# Mutations in a nanobody against a bacterial HEPN domain-containing protein

The nanobody covered a helical face and neighbouring loops and strands of the target, a bacterial HEPN domain-containing protein. This surface mixed charged side chains with nonpolar patches.

Target sequence: MSVYEATPWLRQAESDLRVAEALRQVPRPMRPEDAGCHAAAMCAQTVEKAIKGYMIVNGSSPKMDHRPDKYIHALLNKGDPLLRHKEHHPHLSKLFDISTRRAVGDLLALTPGASGQRTDAVNTEYPWQAKGEWRENPVGSLAFLDSQVEYWIRLARRVKDGLHKLAIAAQRYDPD

Starting nanobody: EVQLVESGGGLVQAGGSLRLSCVASGITDDLYIMAWYRQPPGNERDWVATILYFADVYADSVKGRFTVSRDNAKNTLYLQMNSLEPEDTATYYCWDYDRDIWGQGTLVTVSS

This is the structural model for those sequences.
């Protein structure tokens, strides 16, 4: 798999993130519940695509489900060589600390299909069933605080930009 | 091996309160993303609340009345249920997101 196959994933991750950032900057008659769940969904999409783009650069297939945060944890346990070269990327080691992984996990846990094909699974994008009927939906149940949404946007920017920098570094250091 | 055991269910009059516990055993890390579900008699299981690491979310039917919390020192998830109504009658289950495991449930009966 070519490292250049990561580019579409990273480009789409940036676009998704710009949507999330725009939701916080436009004063208009948007209901607060609309902004929260949609921003969370866009942040989750940003992080998922950025991790999958990084997986490609690291020689892995992005065919994993909606839990690529578990893949990053496994990479850290195996000692990813790019993370060991801190003198080139001194602030990127915090990208994978436990606090960041837990915050990423929160976002990805609410992705559709994160719990398999269950029709009763809560998520940011689709209705789910209660009592065998379609009764619940994201805007009704997932009213996040503005500060939580702002935190997730900053987190998604940090993760996406950091993984993008690692991907660029890997492409430059492809030895013959 | 991780196992989940719920407790604290029982019979309560409408307007009353109960606190359910879910104790996890065999844990090597802190509890993480956990949820409460309930199965009313003769019905399918419904989502009640999820505790994320940095946020909590609730079904509309329980918002403002139920509070989810955890104590990682005790490996325990809690559900505080206030202003109980007869329609809250159900078997309540805790669920571990990462491991996809369920407890055996605890019965809550709310009488008129």
């Amino acid at each position: 798999m070519s490292v250049y196959e990561a580019t579409p994933w990273l480009r789409q991750a940036e676009s998704d993130l710009r949507v999330a950032e725009a939701l916080r900057q436009v004063p208009r008659p948007m209901r607060p519940e609309d902004a929260g769940c949609h921003a969370a969904a866009m942040c989750a999409q940003t992080v998922e695509k950025a991790i999958k783009g990084y997986m490609i650069v690291n020689g892995s297939s992005p065919k994993m489900d909606h839990r690529p945060d578990k893949y990053i944890h496994a990479l850290l346990n195996k000692g990813d060589p790019l993370l060991r070269h801190k003198e080139h990327h001194p602030h990127l080691s915090k990208l994978f600390d436990i606090s960041t992984r837990r915050a990423v996990g929160d976002l990805l846990a609410l992705t559709p299909g994160a719990s398999g094909q269950r029709t009763d699974a809560v998520n940011t994008e689709y209705p789910w069933q209660a009592k065998g009927e379609w009764r619940e939906n994201p805007v009704g149940s997932l009213a996040f605080l503005d500060s939580q949404v702002e935190y997730w946007i900053r987190l998604a920017r940090r993760v996406k930009d950091g993984l993008h920098k690692l991907a660029i570094a890997a492409q430059r250091y492809d030895p013959d | 091996e991780v196992q989940l055991v719920e407790s604290g269910g029982g019979l309560v009059q409408a307007g009353g309160s109960l606190r359910l516990s879910c104790v996890a055993s065999g844990i090597t890390d802190d509890l993480y993303i956990m949820a409460w579900y309930r199965q009313p008699p003769g019905n399918e299981r419904d989502w009640v609340a999820t505790i994320l690491y940095f946020a909590d979310v609730y079904a509309d039917s329980v918002k403002g009345r139920f509070t989810v919390s955890r104590d990682n020192a005790k490996n325990t998830l809690y559900l505080q249920m206030n202003s109980l109504e007869p329609e809250d009658t159900a078997t309540y289950y805790c669920w571990d997101y990462d491991r996809d495991i369920w407890g055996q449930g605890t019965l809550v009966t709310v009488s008129s």

All structures, and all judgements of whether a mutation helped, hurt or preserved binding, came from computation rather than measurement. Mutations refer to the binder, numbered sequentially rather than by an antibody scheme. Each design was made from, and compared with, the best one so far, called the working design.

## 1. Y53E

Once Y53E was introduced in CDR2, the nanobody became a weaker predicted binder, and the mutation was dropped. The tyrosine had lain against target R102 and hydrogen-bonded to it, while its backbone bonded to target D106. The variant could not be placed reliably. Glutamate might have paired with the arginine, but it removed the ring and brought negative charge near D106.

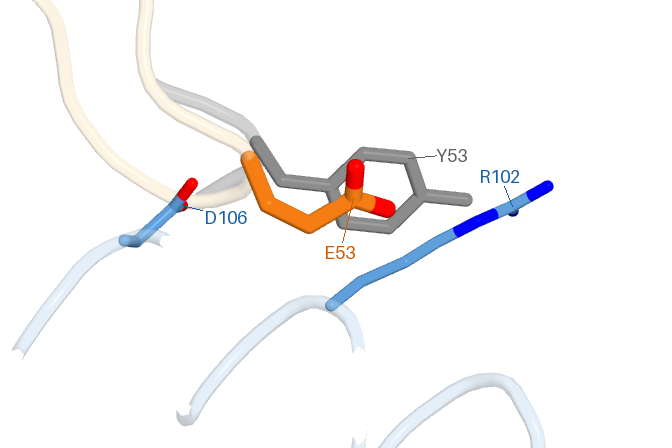
Y53E beside target R102 and D106, with the old side chain in gray, the new one in orange and target residues in blue. Only one of the repeated predictions is pictured each time, with dashes for its possible hydrogen bonds; the text goes by what most predictions agree on, which may be fewer bonds.

## 2. Y97I

Our model suggested that Y97I, in CDR3, left recognition about the same, and it was not retained. The tyrosine had hydrogen-bonded to target R67 and rested against R67, A109 and A114, whereas isoleucine only grazed target S115. Those tyrosine contacts therefore appeared dispensable.

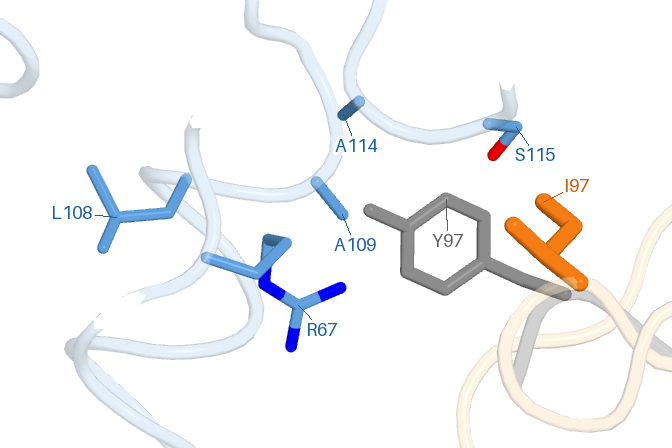
Y97I with target R67, L108, A109, A114 and S115.

## 3. L52F/D98N

On computational assessment, L52F/D98N seemed to hurt binding and was discarded. In CDR2, L52 had sat against target D106 and L110, and in CDR3, D98 had formed a salt bridge with target R67. No dependable complex emerged. Crowding by the ring or loss of the charge pair could have been responsible.

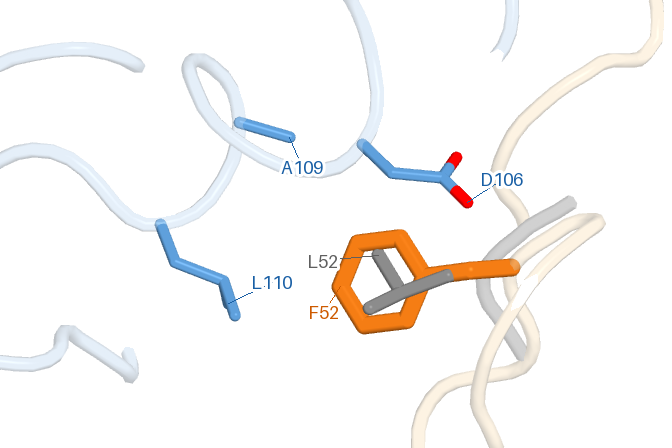
L52F, laid onto the earlier pose, with target D106, A109 and L110.

## 4. F54T

With F54T in CDR2, the nanobody became a tighter predicted binder, and this became the working design. Phenylalanine had leaned on target R102 and A103. Threonine kept the A103 contact and a backbone hydrogen bond to target D106, reached target Y151, and added hydrogen bonds to target D106 and Q148. A small hydroxyl-bearing side chain apparently suited this partly polar site, even though binder Y53 lost its hydrogen bond to target R102.

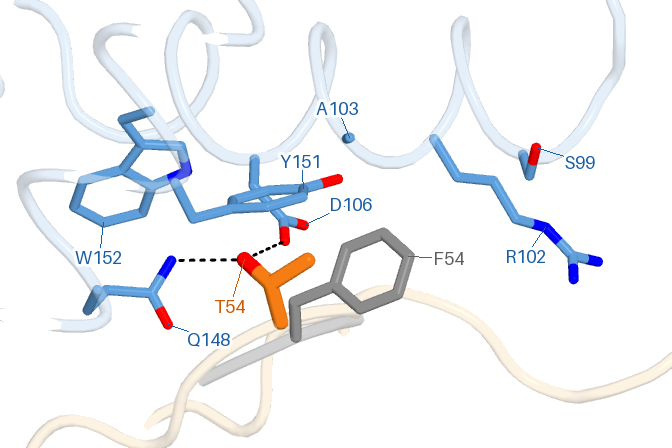
F54T with target S99, R102, A103, D106, Q148, Y151 and W152.

## 5. I33V/V57L/Y97W

Our model suggested that I33V/V57L/Y97W enhanced recognition, and all were carried forward. In CDR1, valine settled against target D106 and A109, which isoleucine had only skimmed in the working design. In CDR2, leucine added target L110 to the contacts with L142 and F144. Tryptophan gave up the hydrogen bond to target R67 but spread across R67, G105, L108, A109 and A114. Fuller nonpolar packing plausibly outweighed the hydrogen bonds lost here and at binder Y32, although no single mutation could be credited.

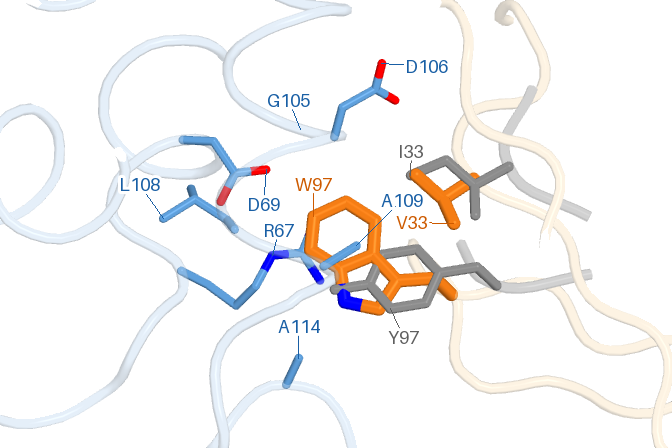
Y97W and I33V with target R67, D69, G105, D106, L108, A109 and A114.

## 6. L52M/D98Y

In the calculations, L52M/D98Y seemed to help binding, and the pair joined the working design. Methionine touched target D106 and L110, where leucine had by then reached only D106. Tyrosine kept a backbone hydrogen bond to target R67 and gave up the salt bridge, but also removed a negative charge from beside target D69. Relief of that repulsion may have offset the lost pairing.

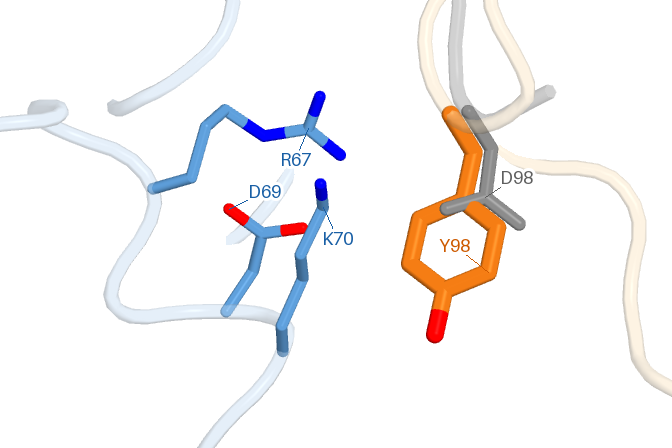
D98Y with target R67, D69 and K70.

## 7. M52Y/A59H/W95T

Once M52Y/A59H/W95T was introduced, predicted binding became much weaker, and the set was rejected. M52 had fitted against target D106 and L110, while A59 in CDR2 had only brushed target E136, and W95 in CDR3 target S115 and R118. The model found no credible placement. As in design 3, a ring at position 52 may have been too bulky, but neither design tested it alone.

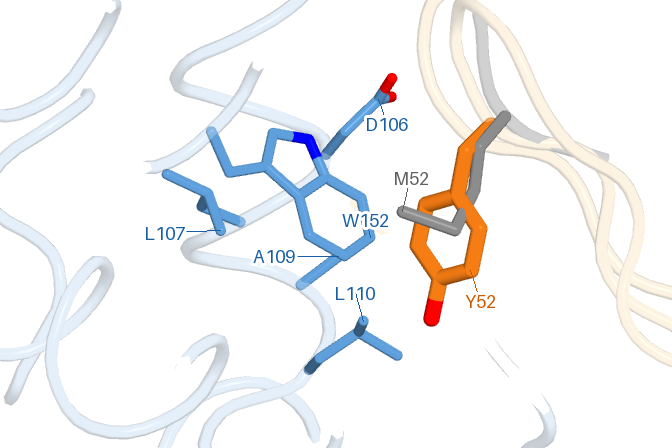
M52Y, laid onto the earlier pose, with target D106, L107, A109, L110 and W152.

## 8. V33H/Y58D

Our model suggested that V33H/Y58D greatly hindered recognition, so neither was kept. Histidine contacted target A109 and L110 in place of valine's D106 and A109, and binder T54 lost a backbone hydrogen bond to target Q148. Position 58 in CDR2 had little contact beyond grazing target S141, before or after. A larger polar ring may have suited the nonpolar patch poorly, but the contacts did not explain so large a drop.

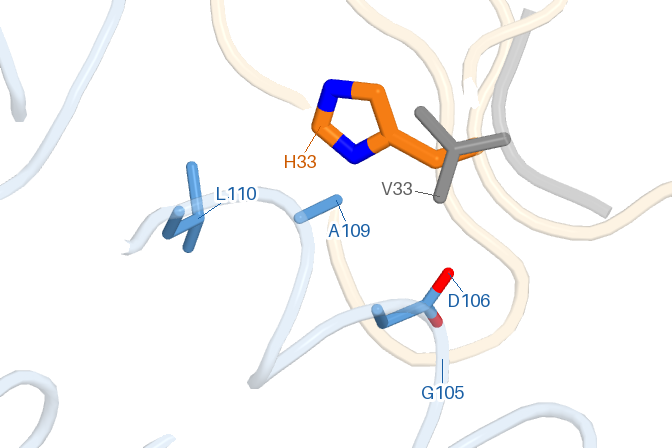
V33H with target G105, D106, A109 and L110.

## 9. Y53F/A55D

By prediction, Y53F/A55D seemed to hurt binding severely and was set aside. The nanobody adopted a different pose. Position 53 left target R102 and D106 and merely skimmed target D161. Position 55 in CDR2, previously at the edge of target Q148, formed a salt bridge with target K165. That new charge pair evidently did not make up for the original arrangement.

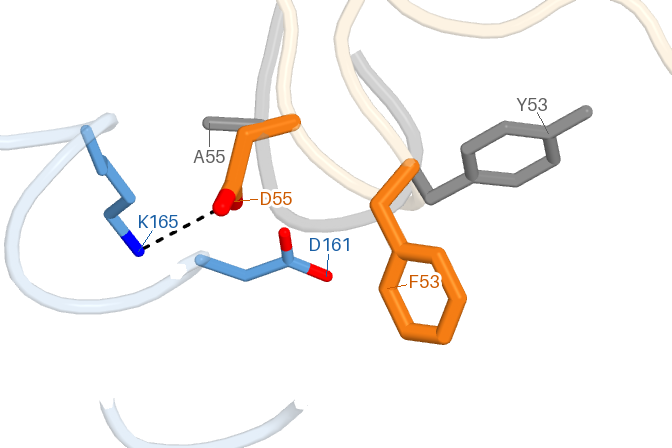
A55D and Y53F with target D161 and K165, the old binder laid onto the new pose.

## 10. T54D/L57I/Y98I

With T54D/L57I/Y98I, the nanobody became a far weaker predicted binder, and the working design stood. T54 had nestled against target A103, Y151 and W152, with hydrogen bonds to D106, Q148 and W152. L57 had covered target L142 and F144, and the Y98 backbone had bonded to target R67. The variant had no trustworthy pose. Aspartate beside target D106 was a plausible, though unisolated, cause.

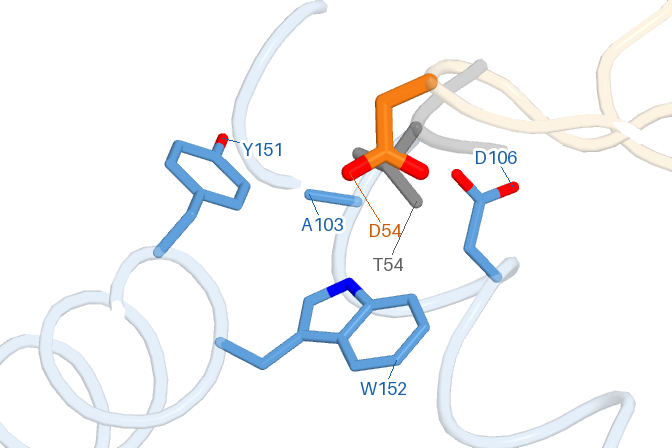
T54D, laid onto the earlier pose, with target A103, D106, Y151 and W152.

## 11. A55G

Our model suggested that A55G enhanced recognition, and it was adopted. Alanine and glycine both made only glancing contact with target Q148, so the contacts did not explain the gain. Glycine may have eased the CDR2 backbone conformation.

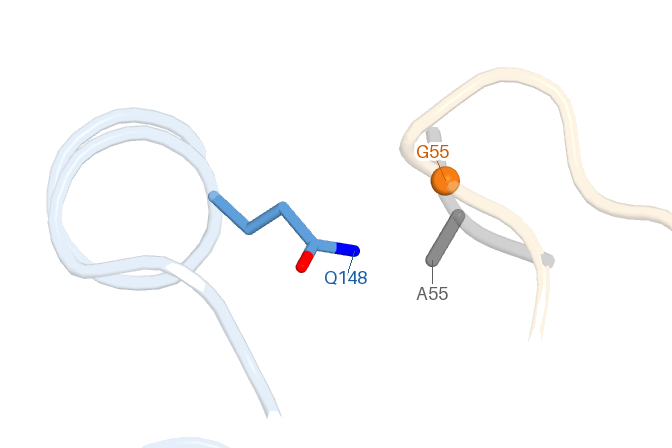
A55G with target Q148.

## 12. Y32R/L57Q/Y98W

When evaluated, Y32R/L57Q/Y98W seemed very harmful to predicted binding and was not kept. In the working design, Y32 in CDR1 lay against target H73, R101 and R102, and L57 against target L110 and F144. Y98 now contacted target K70 and H73 and hydrogen-bonded to H73. The variant's placement was uncertain. Arginine among arginines, a polar amide on a nonpolar patch and loss of the tyrosine hydroxyl could each have contributed.

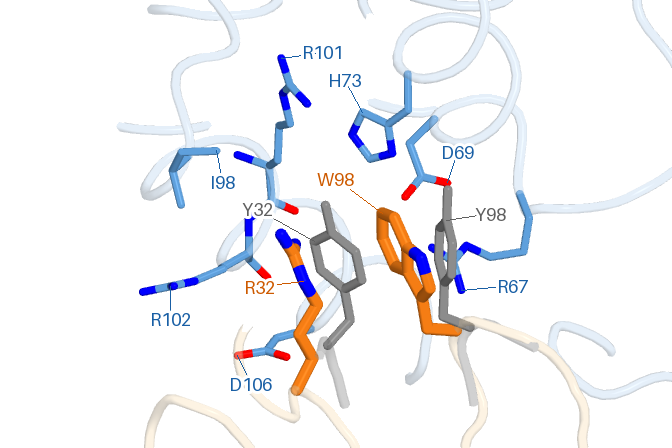
Y98W and Y32R with target R67, D69, H73, I98, R101, R102 and D106.

## 13. Y32G/M52L

Once Y32G/M52L was introduced, the nanobody became a much weaker predicted binder, and the pair was rejected. Glycine made no lasting contact where the ring had met target H73, R101 and R102. Leucine retained target D106 but lost methionine's contacts with L110 and W152. Both mutations thus reduced packing.

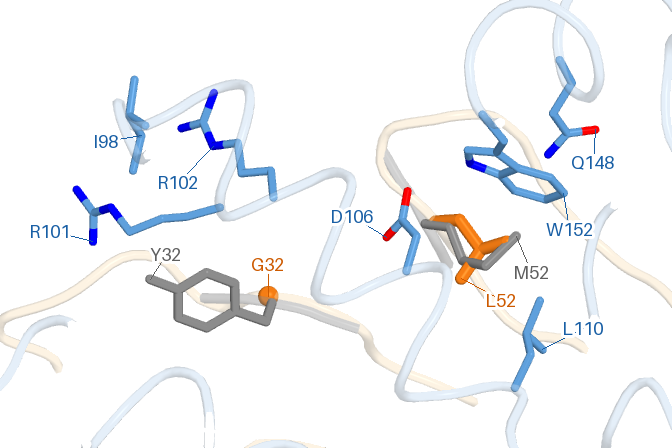
M52L and Y32G with target I98, R101, R102, D106, L110, Q148 and W152.

## 14. Y32T/Y53D/Y98T

Our model suggested that Y32T/Y53D/Y98T strongly hindered recognition, and the working design was unchanged. The tyrosines had together covered target K70, H73, R101 and R102, and the variant could not be docked convincingly. Shorter side chains probably could not span that surface, and position 53 again placed an acid near target D106.

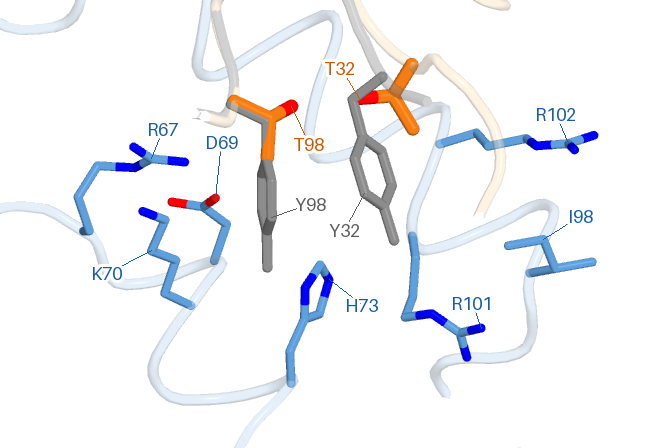
Y98T and Y32T, laid onto the earlier pose, with target R67, D69, K70, H73, I98, R101 and R102.

## 15. M52L

Modelled alone, M52L seemed to hurt binding and was not adopted. Leucine touched target D106 and W152 but missed L110, while binder Y32 lost contact with target H73, and Y98 with target K70. Methionine's longer, flexible chain probably fitted better. The drop was smaller than in design 13, implying that Y32G had carried its own cost.

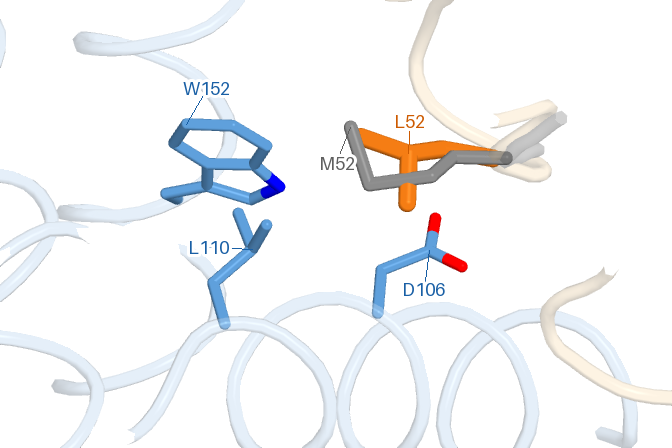
M52L with target D106, L110 and W152.

## The final design and the target's preferences

Design 11 was the best overall, carrying I33V/L52M/F54T/A55G/V57L/Y97W/D98Y. It was predicted to bind far better than the starting nanobody, with a confidently modelled interface.

Final nanobody: EVQLVESGGGLVQAGGSLRLSCVASGITDDLYVMAWYRQPPGNERDWVATIMYTGDLYADSVKGRFTVSRDNAKNTLYLQMNSLEPEDTATYYCWDWYRDIWGQGTLVTVSS

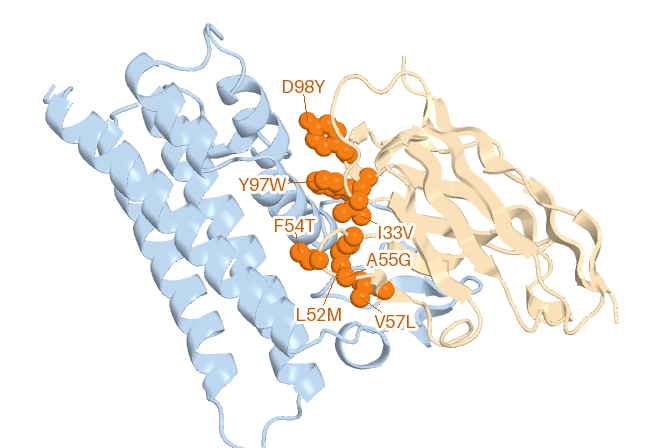
The final complex, with the target in pale blue, the binder in pale orange and side chains differing from the start as orange spheres.

The predictions favored a CDR2 fitted around target D106, with flexible methionine at binder position 52, tyrosine at 53, hydrogen-bonding threonine at 54 and glycine at 55. They also favored tyrosine at 32, against target H73, R101 and R102. With support only from combined mutations, they favored valine at 33 and tryptophan at 97 over target A109, leucine at 57 on target L110 and F144, and tyrosine at 98 beside target K70 and H73. Binder D30, paired with target R102, and framework residues Y37, D46 and W47 also carried the interface but were never varied.

The predictions disfavored glutamate at 53, leucine at 52 and loss of the ring at 32. Less certainly, they argued against other acids in CDR2, aromatics at 52, and polar side chains at 33 or 57.